# Mutating a nanobody against a bacterial HTH cro/C1-type domain-containing protein

Target sequence: MNYGKAIKILRSAKNLEQQELAKKIGLDSSYISLIENGKRKPSPKTIEKISESLSIPKHLLLLLASDEKDLKNVPKNESATIGKQLLEILISSQNVGA

Starting nanobody: QVQLQESGGGLVQAGGSLRLSCAVSGSTFRIILMGWYRQAPGKQREFVASISDDGYTQYRDSVKGRFTISRDNAKNTVYLQMNSLKPEDTAVYYCNALEQDESDRDKLYKYWGQGTQVTVSS

Predicted starting complex, target first:
């Protein structure tokens, strides 16, 4: 799981700075920076707060954080892999309008 | 009780160098991040540099290449090597530390030192 990449993509799509996200979820902005750079793993509670703060379903955050290893438990006709690719495209197309 | 003690500030000519030190004592849990902020008169405190417990560094763009942050985990001490100093670097420099609770990764405690004056004359 690459939580830092997912959080950075979603925060950027909402046009928020790290300090703004930190304020919204009640965490130190330096800690958000560590999470986004892959130096700290967010707790399930922190993932929930980020999902709520960004108004994005937790499952979409987790899907975006997924890598190929995490997806091996999904059926081989692999709508999850396609869904992750489509989500990344949609977030990229919306990062200026949020 | 966690205490941060800065040292190494002073007066230096432009182009000169200083090395700041900050020692942390009394911590109960892991210090996951240490860093330096600065505040010039009439301005807001601004980020300068940080270093994590595994050596990941971050710098303010205006100091990148001139300042180097380092950490001695055995001594719980952070250092800021400041080279090629400019009058714009004149400020009170504050050490900070981020302590993470052992049982709850979301419980973070932030501590500040009292500050050390750095004055760069032209």
């Amino acid at each position: 799981m690459n939580y830092g990449k997912a959080i950075k993509i979603l925060r950027s799509a909402k046009n928020l700075e790290q300090q703004e996200l930190a304020k919204k979820i009640g965490l130190d902005s330096s800690y958000i920076s560590l999470i986004e750079n892959g130096k700290r793993k967010p707790s399930p509670k922190t993932i929930e707060k980020i999902s709520e703060s960004l108004s994005i379903p937790k499952h979409l955050l987790l899907l975006l954080a997924s890598d190929e290893k995490d997806l091996k438990n999904v059926p081989k006709n692999e709508s999850a892999t396609i869904g992750k690719q489509l989500l990344e495209i949609l977030i990229s197309s919306q990062n200026v309008g949020a | 009780q966690v205490q941060l003690q800065e040292s190494g500030g002073g007066l230096v000519q432009a182009g000169g160098s200083l090395r700041l030190s900050c020692a942390v004592s009394g911590s109960t849990f892991r210090i996951i991040l240490m860093g330096w902020y600065r505040q010039a008169p009439g301005k807001q405190r601004e980020f300068v540099a940080s270093i994590s417990d595994d050596g990941y560094t971050q710098y303010r763009d205006s100091v990148k290449g001139r300042f180097t942050i380092s950490r001695d985990n055995a001594k719980n001490t952070v250092y800021l090597q400041m080279n090629s100093l400019k009058p714009e670097d004149t400020a009170v420099y504050y050490c900070n530390a981020l302590e993470q609770d052992e049982s709850d990764r979301d419980k973070l405690y932030k501590y500040w030192g009292q500050g050390t004056q750095v004055t760069v004359s032209s």

The site spans target helix residues such as S30, Y31, S33, L34 and K45, and loop residues such as L27, D28, K39, R40 and S43. All structures and binding outcomes here are computed, and none has been tested experimentally. Numbering is sequential along each chain, not by an antibody scheme. Each step mutates the running best, initially the starting nanobody, and is compared with it.

## Q58N + Q100W

Q: Binder Q58 (CDR2) hydrogen-bonds to target S33, and binder Q100 (CDR3) to target Y31. What follows from shortening one and enlarging the other?

A: Computed binding goes down, so the start remains the running best. No reliable pose emerges, perhaps because one or both hydrogen bonds are lost.

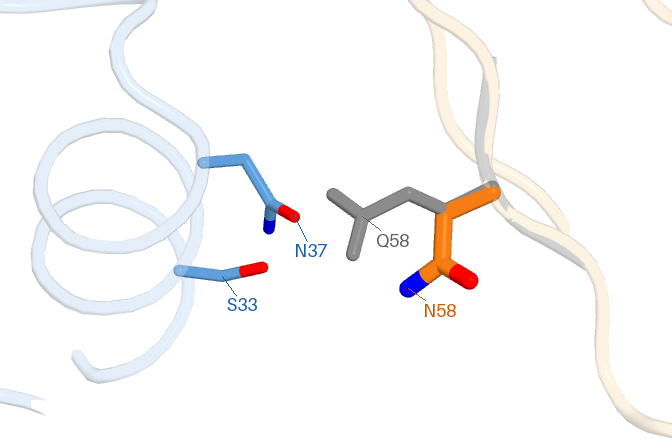
Q58N overlaid on the earlier pose near target S33 and N37, with the old side chain gray, the new one orange and target residues blue. Each close-up shows one of several predicted models, with close polar atoms joined by dashes; the discussion ignores those that don't recur across predictions.

## K107E + K110L

Q: In CDR3, K107 has no steady contact, while K110 forms a salt bridge with target D28. How does replacing both lysines fare?

A: Computed binding goes up, making this the running best. E107 pairs with target K45, and L110 rests against target L27 and D28. The pose shifts: binder Y37 gains a hydrogen bond to target D28, binder Y56 loses one to target N37, and binder R30 moves away from the like-charged target R40. Better charge matching and nonpolar packing may both contribute.

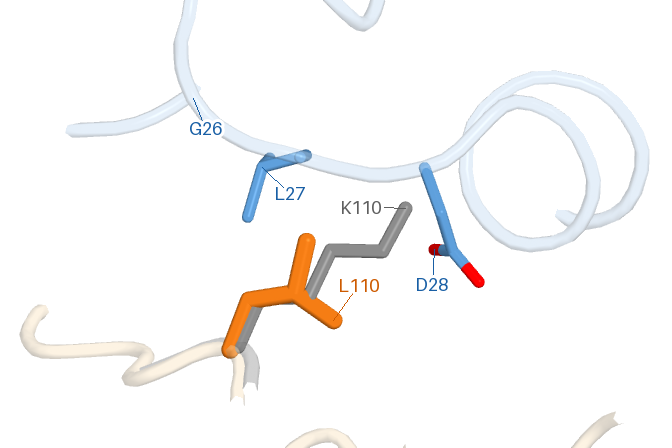
K110L near target G26, L27 and D28, with the old binder overlaid on the new pose.

## L33N + D54E

Q: L33 (CDR1) lies against target S30, Y31 and L34, while D54 (CDR2) has no stable partner. What do an amide and a longer acid do?

A: They raise computed binding, and both carry forward. N33 hydrogen-bonds to target S30 and still touches target L34, whereas E54 remains unpartnered. Satisfying the serine hydroxyl is a plausible reason, though neither mutation is tested alone.

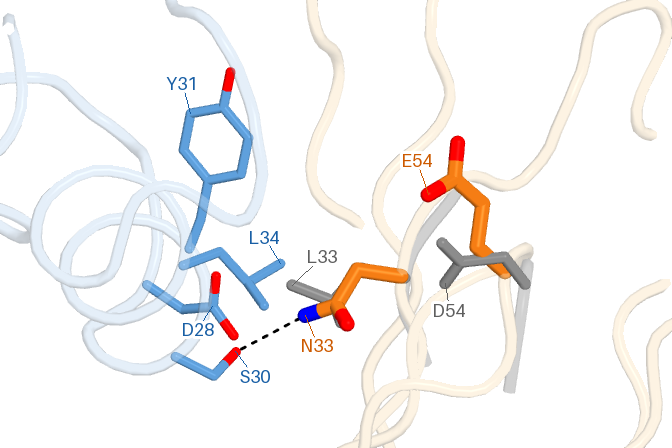
L33N + D54E with target D28, S30, Y31 and L34.

## I32Q + D106N

Q: I32 (CDR1) rests on target R40, and D106 (CDR3) on target S43. What if both become amides?

A: Computed binding drops sharply, leaving the pose uncertain, and the pair is discarded. Losing either nonpolar packing or a negative charge near this basic surface could be responsible.

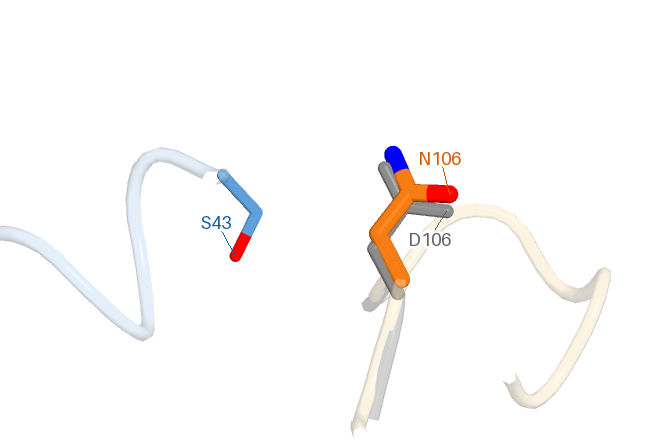
D106N overlaid on the earlier pose by target S43.

## Y56R + D106S

Q: Y56 (CDR2) contacts target L34 and K39, and D106 touches target S43. How do arginine and serine compare?

A: With no dependable pose, computed binding goes far down, and neither is kept. Arginine may be repelled by target K39, and serine removes an acid.

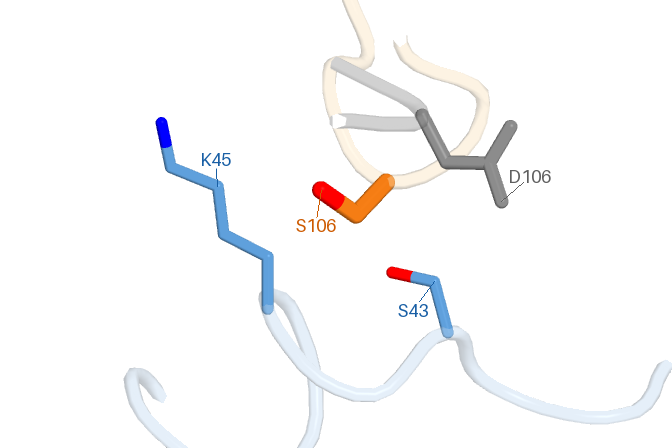
D106S overlaid on the earlier pose near target S43 and K45.

## Q58N + E107K

Q: Binder Q58 now hydrogen-bonds to target S33 and the S30 backbone and touches L34, while binder E107 pairs with target K45. What do a shorter amide and a charge reversal bring?

A: The result is a large fall in computed binding and an unresolved pose, so the running best stands. Asparagine may not reach its partners, and lysine gives up the salt bridge.

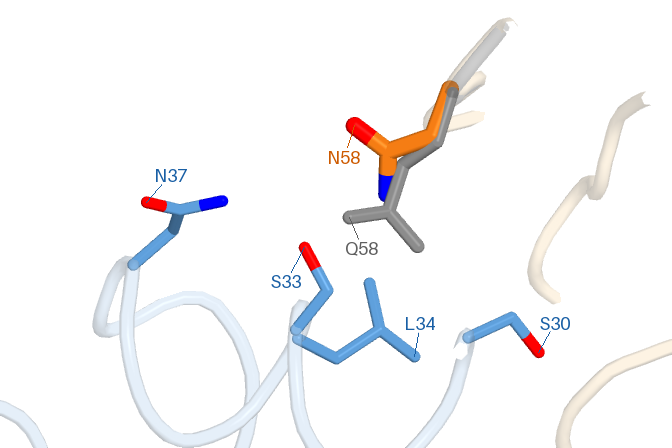
Q58N overlaid on the earlier pose near target S30, S33, L34 and N37.

## N33I + L110F

Q: Binder N33 hydrogen-bonds to target S30, and binder L110 touches target L27 and D28. What happens with isoleucine and phenylalanine?

A: Computed binding plunges, no pose is trustworthy, and both are dropped. Isoleucine's side chain cannot hydrogen-bond, and the ring may crowd the leucine's spot.

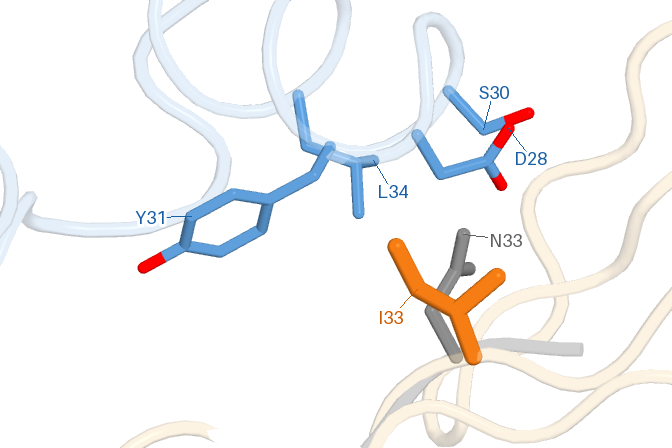
N33I with target D28, S30, Y31 and L34.

## I32T + D106E

Q: Binder I32 meets target R40, and binder D106 meets target S43. How do threonine and a longer acid fare?

A: The pair is rejected, as computed binding goes steeply down and the placement is uncertain. Glutamate keeps the charge, so length at 106 or nonpolar bulk at 32 may matter.

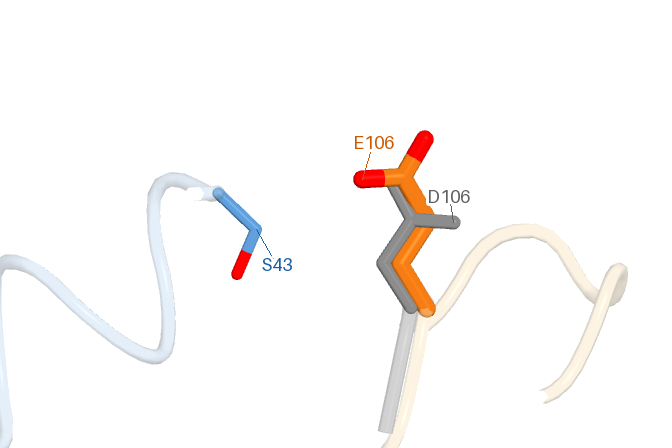
D106E overlaid on the earlier pose by target S43.

## I32L + R105P

Q: Binder I32 lies on target R40, while R105 (CDR3) sits near the like-charged target K45. What do leucine and proline change?

A: Computed binding stays about level, and the running best is retained. L32 still touches target R40 and adds a backbone hydrogen bond to it, while P105 has no steady contact. The contacts do not explain why relieving the repulsion brings no net gain.

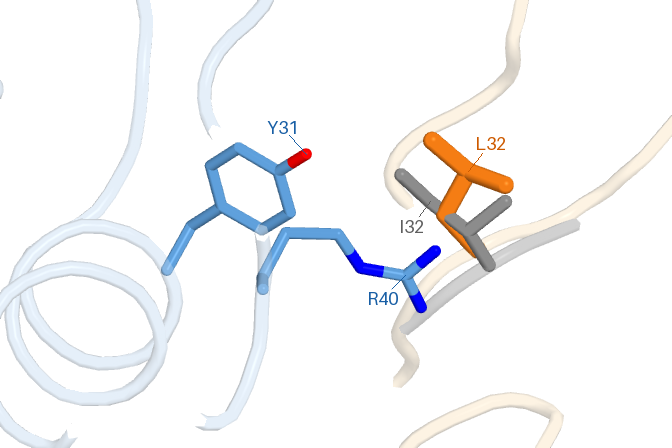
I32L with target Y31 and R40.

## S50R + Y56F

Q: S50 (CDR2) grazes target S30, and binder Y56 contacts target L34 and K39. What comes of enlarging one and removing the other's hydroxyl?

A: Computed binding falls a long way, without a credible pose, so neither stays. Arginine may simply not fit where serine does.

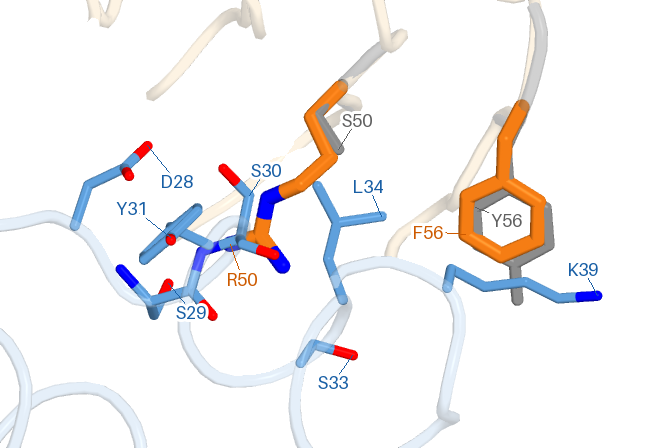
S50R + Y56F overlaid on the earlier pose near target S30, L34 and K39.

## N33T + L108A

Q: Binder N33 bonds to target S30, and L108 (CDR3) covers target L27 and Y31. What do smaller side chains do?

A: They send computed binding far down, the pose becomes doubtful, and both are discarded. Threonine may miss the hydrogen bond, and alanine probably leaves the nonpolar patch uncovered.

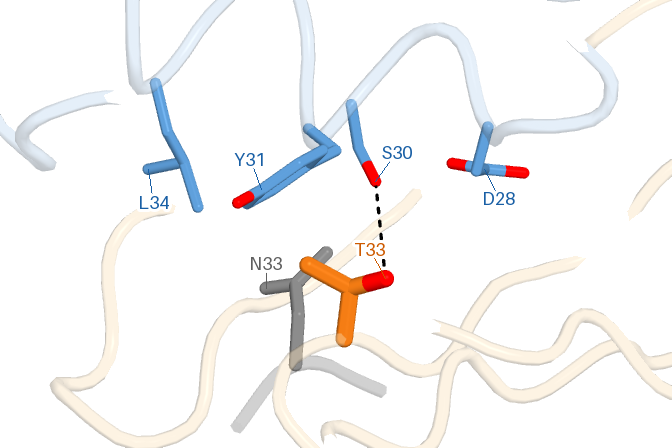
N33T with target D28, S30, Y31 and L34.

## N33R + Y56N

Q: Binder N33 and Y56 both touch target L34, and they also reach target S30 and K39, respectively. How do arginine and asparagine compare?

A: A steep decline in computed binding rules them out, and no clear pose forms. Arginine may be too long, while asparagine lacks the ring's packing surface.

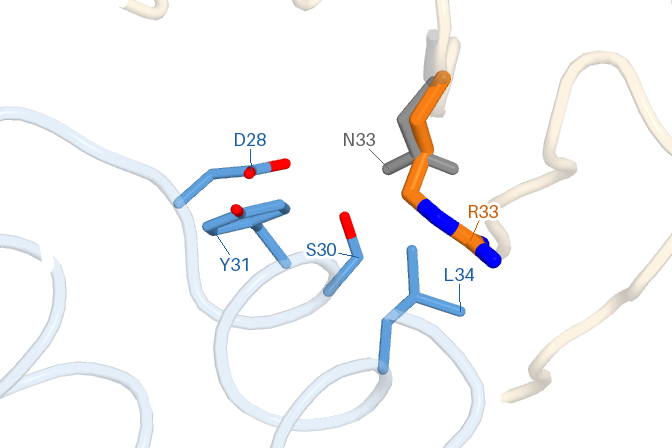
N33R overlaid on the earlier pose near target S30, Y31 and L34.

## L98I + R105Q

Q: L98 (CDR3) touches target Y31, and binder R105 remains near target K45. What do an isomer and a neutral amide bring?

A: Computed binding rises, giving a new running best. I98 reaches both target L27 and Y31, Q105 brushes target S43 and K45, and binder E107 adds a salt bridge to target K49. Better packing and less repulsion may combine, although removing this charge alongside I32L brought no gain.

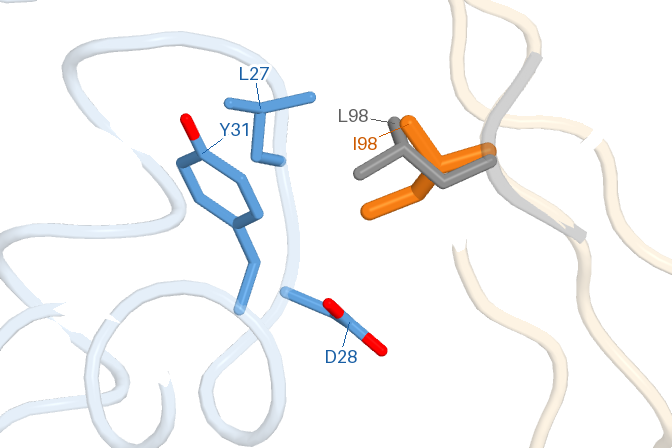
L98I with target L27, D28 and Y31.

## Y56F + E107R

Q: Binder Y56 contacts target L34 and K39, and binder E107 pairs with target K45 and K49. What follows with phenylalanine and arginine?

A: Computed binding goes down heavily, so both are dropped. F56 keeps the same contacts, but R107 loses both salt bridges and sits near the like-charged target K45, while binder L110 leaves target D28. The charge reversal is the likelier cause.

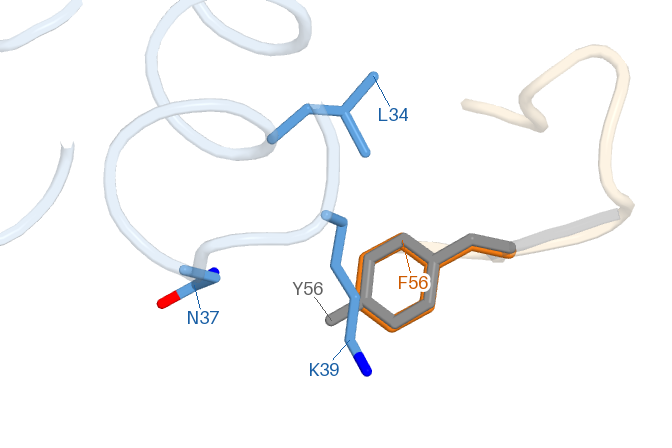
Y56F with target L34, N37 and K39.

## Q58N + E107R

Q: Binder Q58 bonds to target S30 and S33, and binder E107 to target K45 and K49. How does this pairing fare?

A: Computed binding sinks far below the running best, which stays. The pose is unreliable, plausibly because polar anchors at both positions are disturbed.

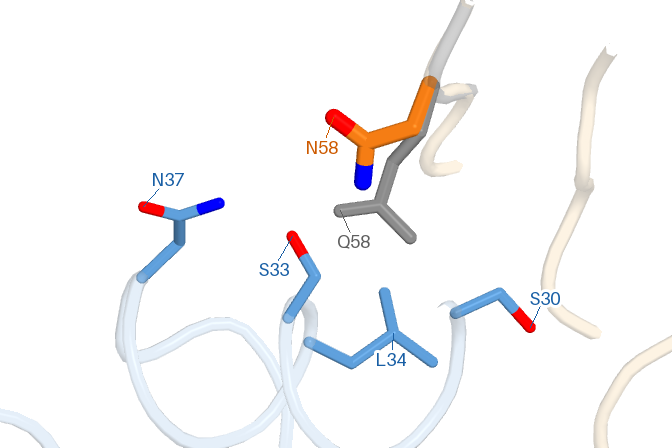
Q58N overlaid on the earlier pose near target S30, S33, L34 and N37.

## S50N + L110S

Q: Binder S50 skims target S30, and binder L110 rests on target L27 and D28. What do these polar replacements do?

A: Neither is kept, since computed binding falls sharply and no pose is convincing. Serine probably forfeits the leucine's packing, and asparagine may crowd position 50.

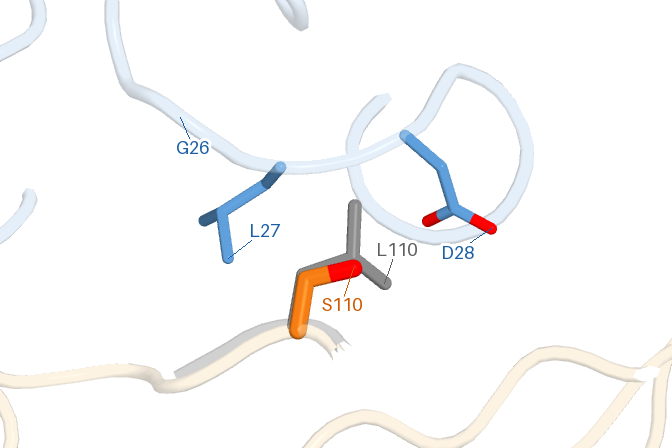
L110S overlaid on the earlier pose near target G26, L27 and D28.

## I98E + L108R

Q: Binder I98 and L108 both cover target L27 and Y31. What if both become charged?

A: Computed binding goes far down, the pose is undetermined, and the running best holds. Burying charges against a nonpolar patch is likely costly.

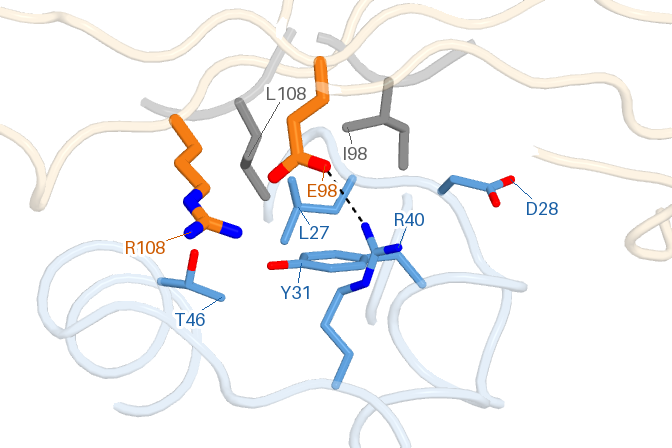
I98E + L108R near target L27, D28, Y31, R40 and T46.

## What this target wants from a binder

The overall best carries L33N + D54E + L98I + R105Q + K107E + K110L. Its computed binding is far above the start's, and its predicted interface is confident.

Final sequence: QVQLQESGGGLVQAGGSLRLSCAVSGSTFRIINMGWYRQAPGKQREFVASISDEGYTQYRDSVKGRFTISRDNAKNTVYLQMNSLKPEDTAVYYCNAIEQDESDQDELYLYWGQGTQVTVSS

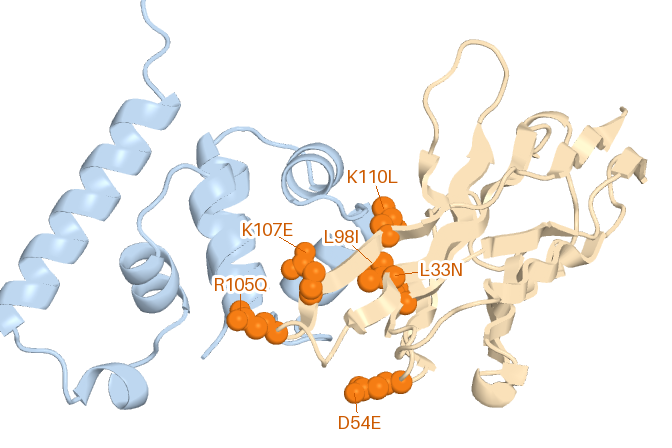
The final complex, with the target pale blue, the binder pale orange and side chains that differ from the start as orange spheres.

Because mutations come in pairs, individual roles are inferred. The predictions favor aliphatic side chains at binder 98, 108 and 110 over target L27 and, for the first two, Y31. They also favor isoleucine or leucine at binder 32 against target R40, and a ring at binder 56 against target L34 and K39.

Acids suit the target's basic residues: binder E107 pairs with K45 and K49, binder D104 with K45, and binder D53 with R40. Binder N33 and Q58 supply hydrogen bonds to target S30 and S33, while binder Y37 (framework) and N96 engage target D28.

The predictions disfavor variants that put positive charge at binder 107, shorten Q58, enlarge S50, replace N33 or D106, or make the aliphatic cluster smaller or more polar.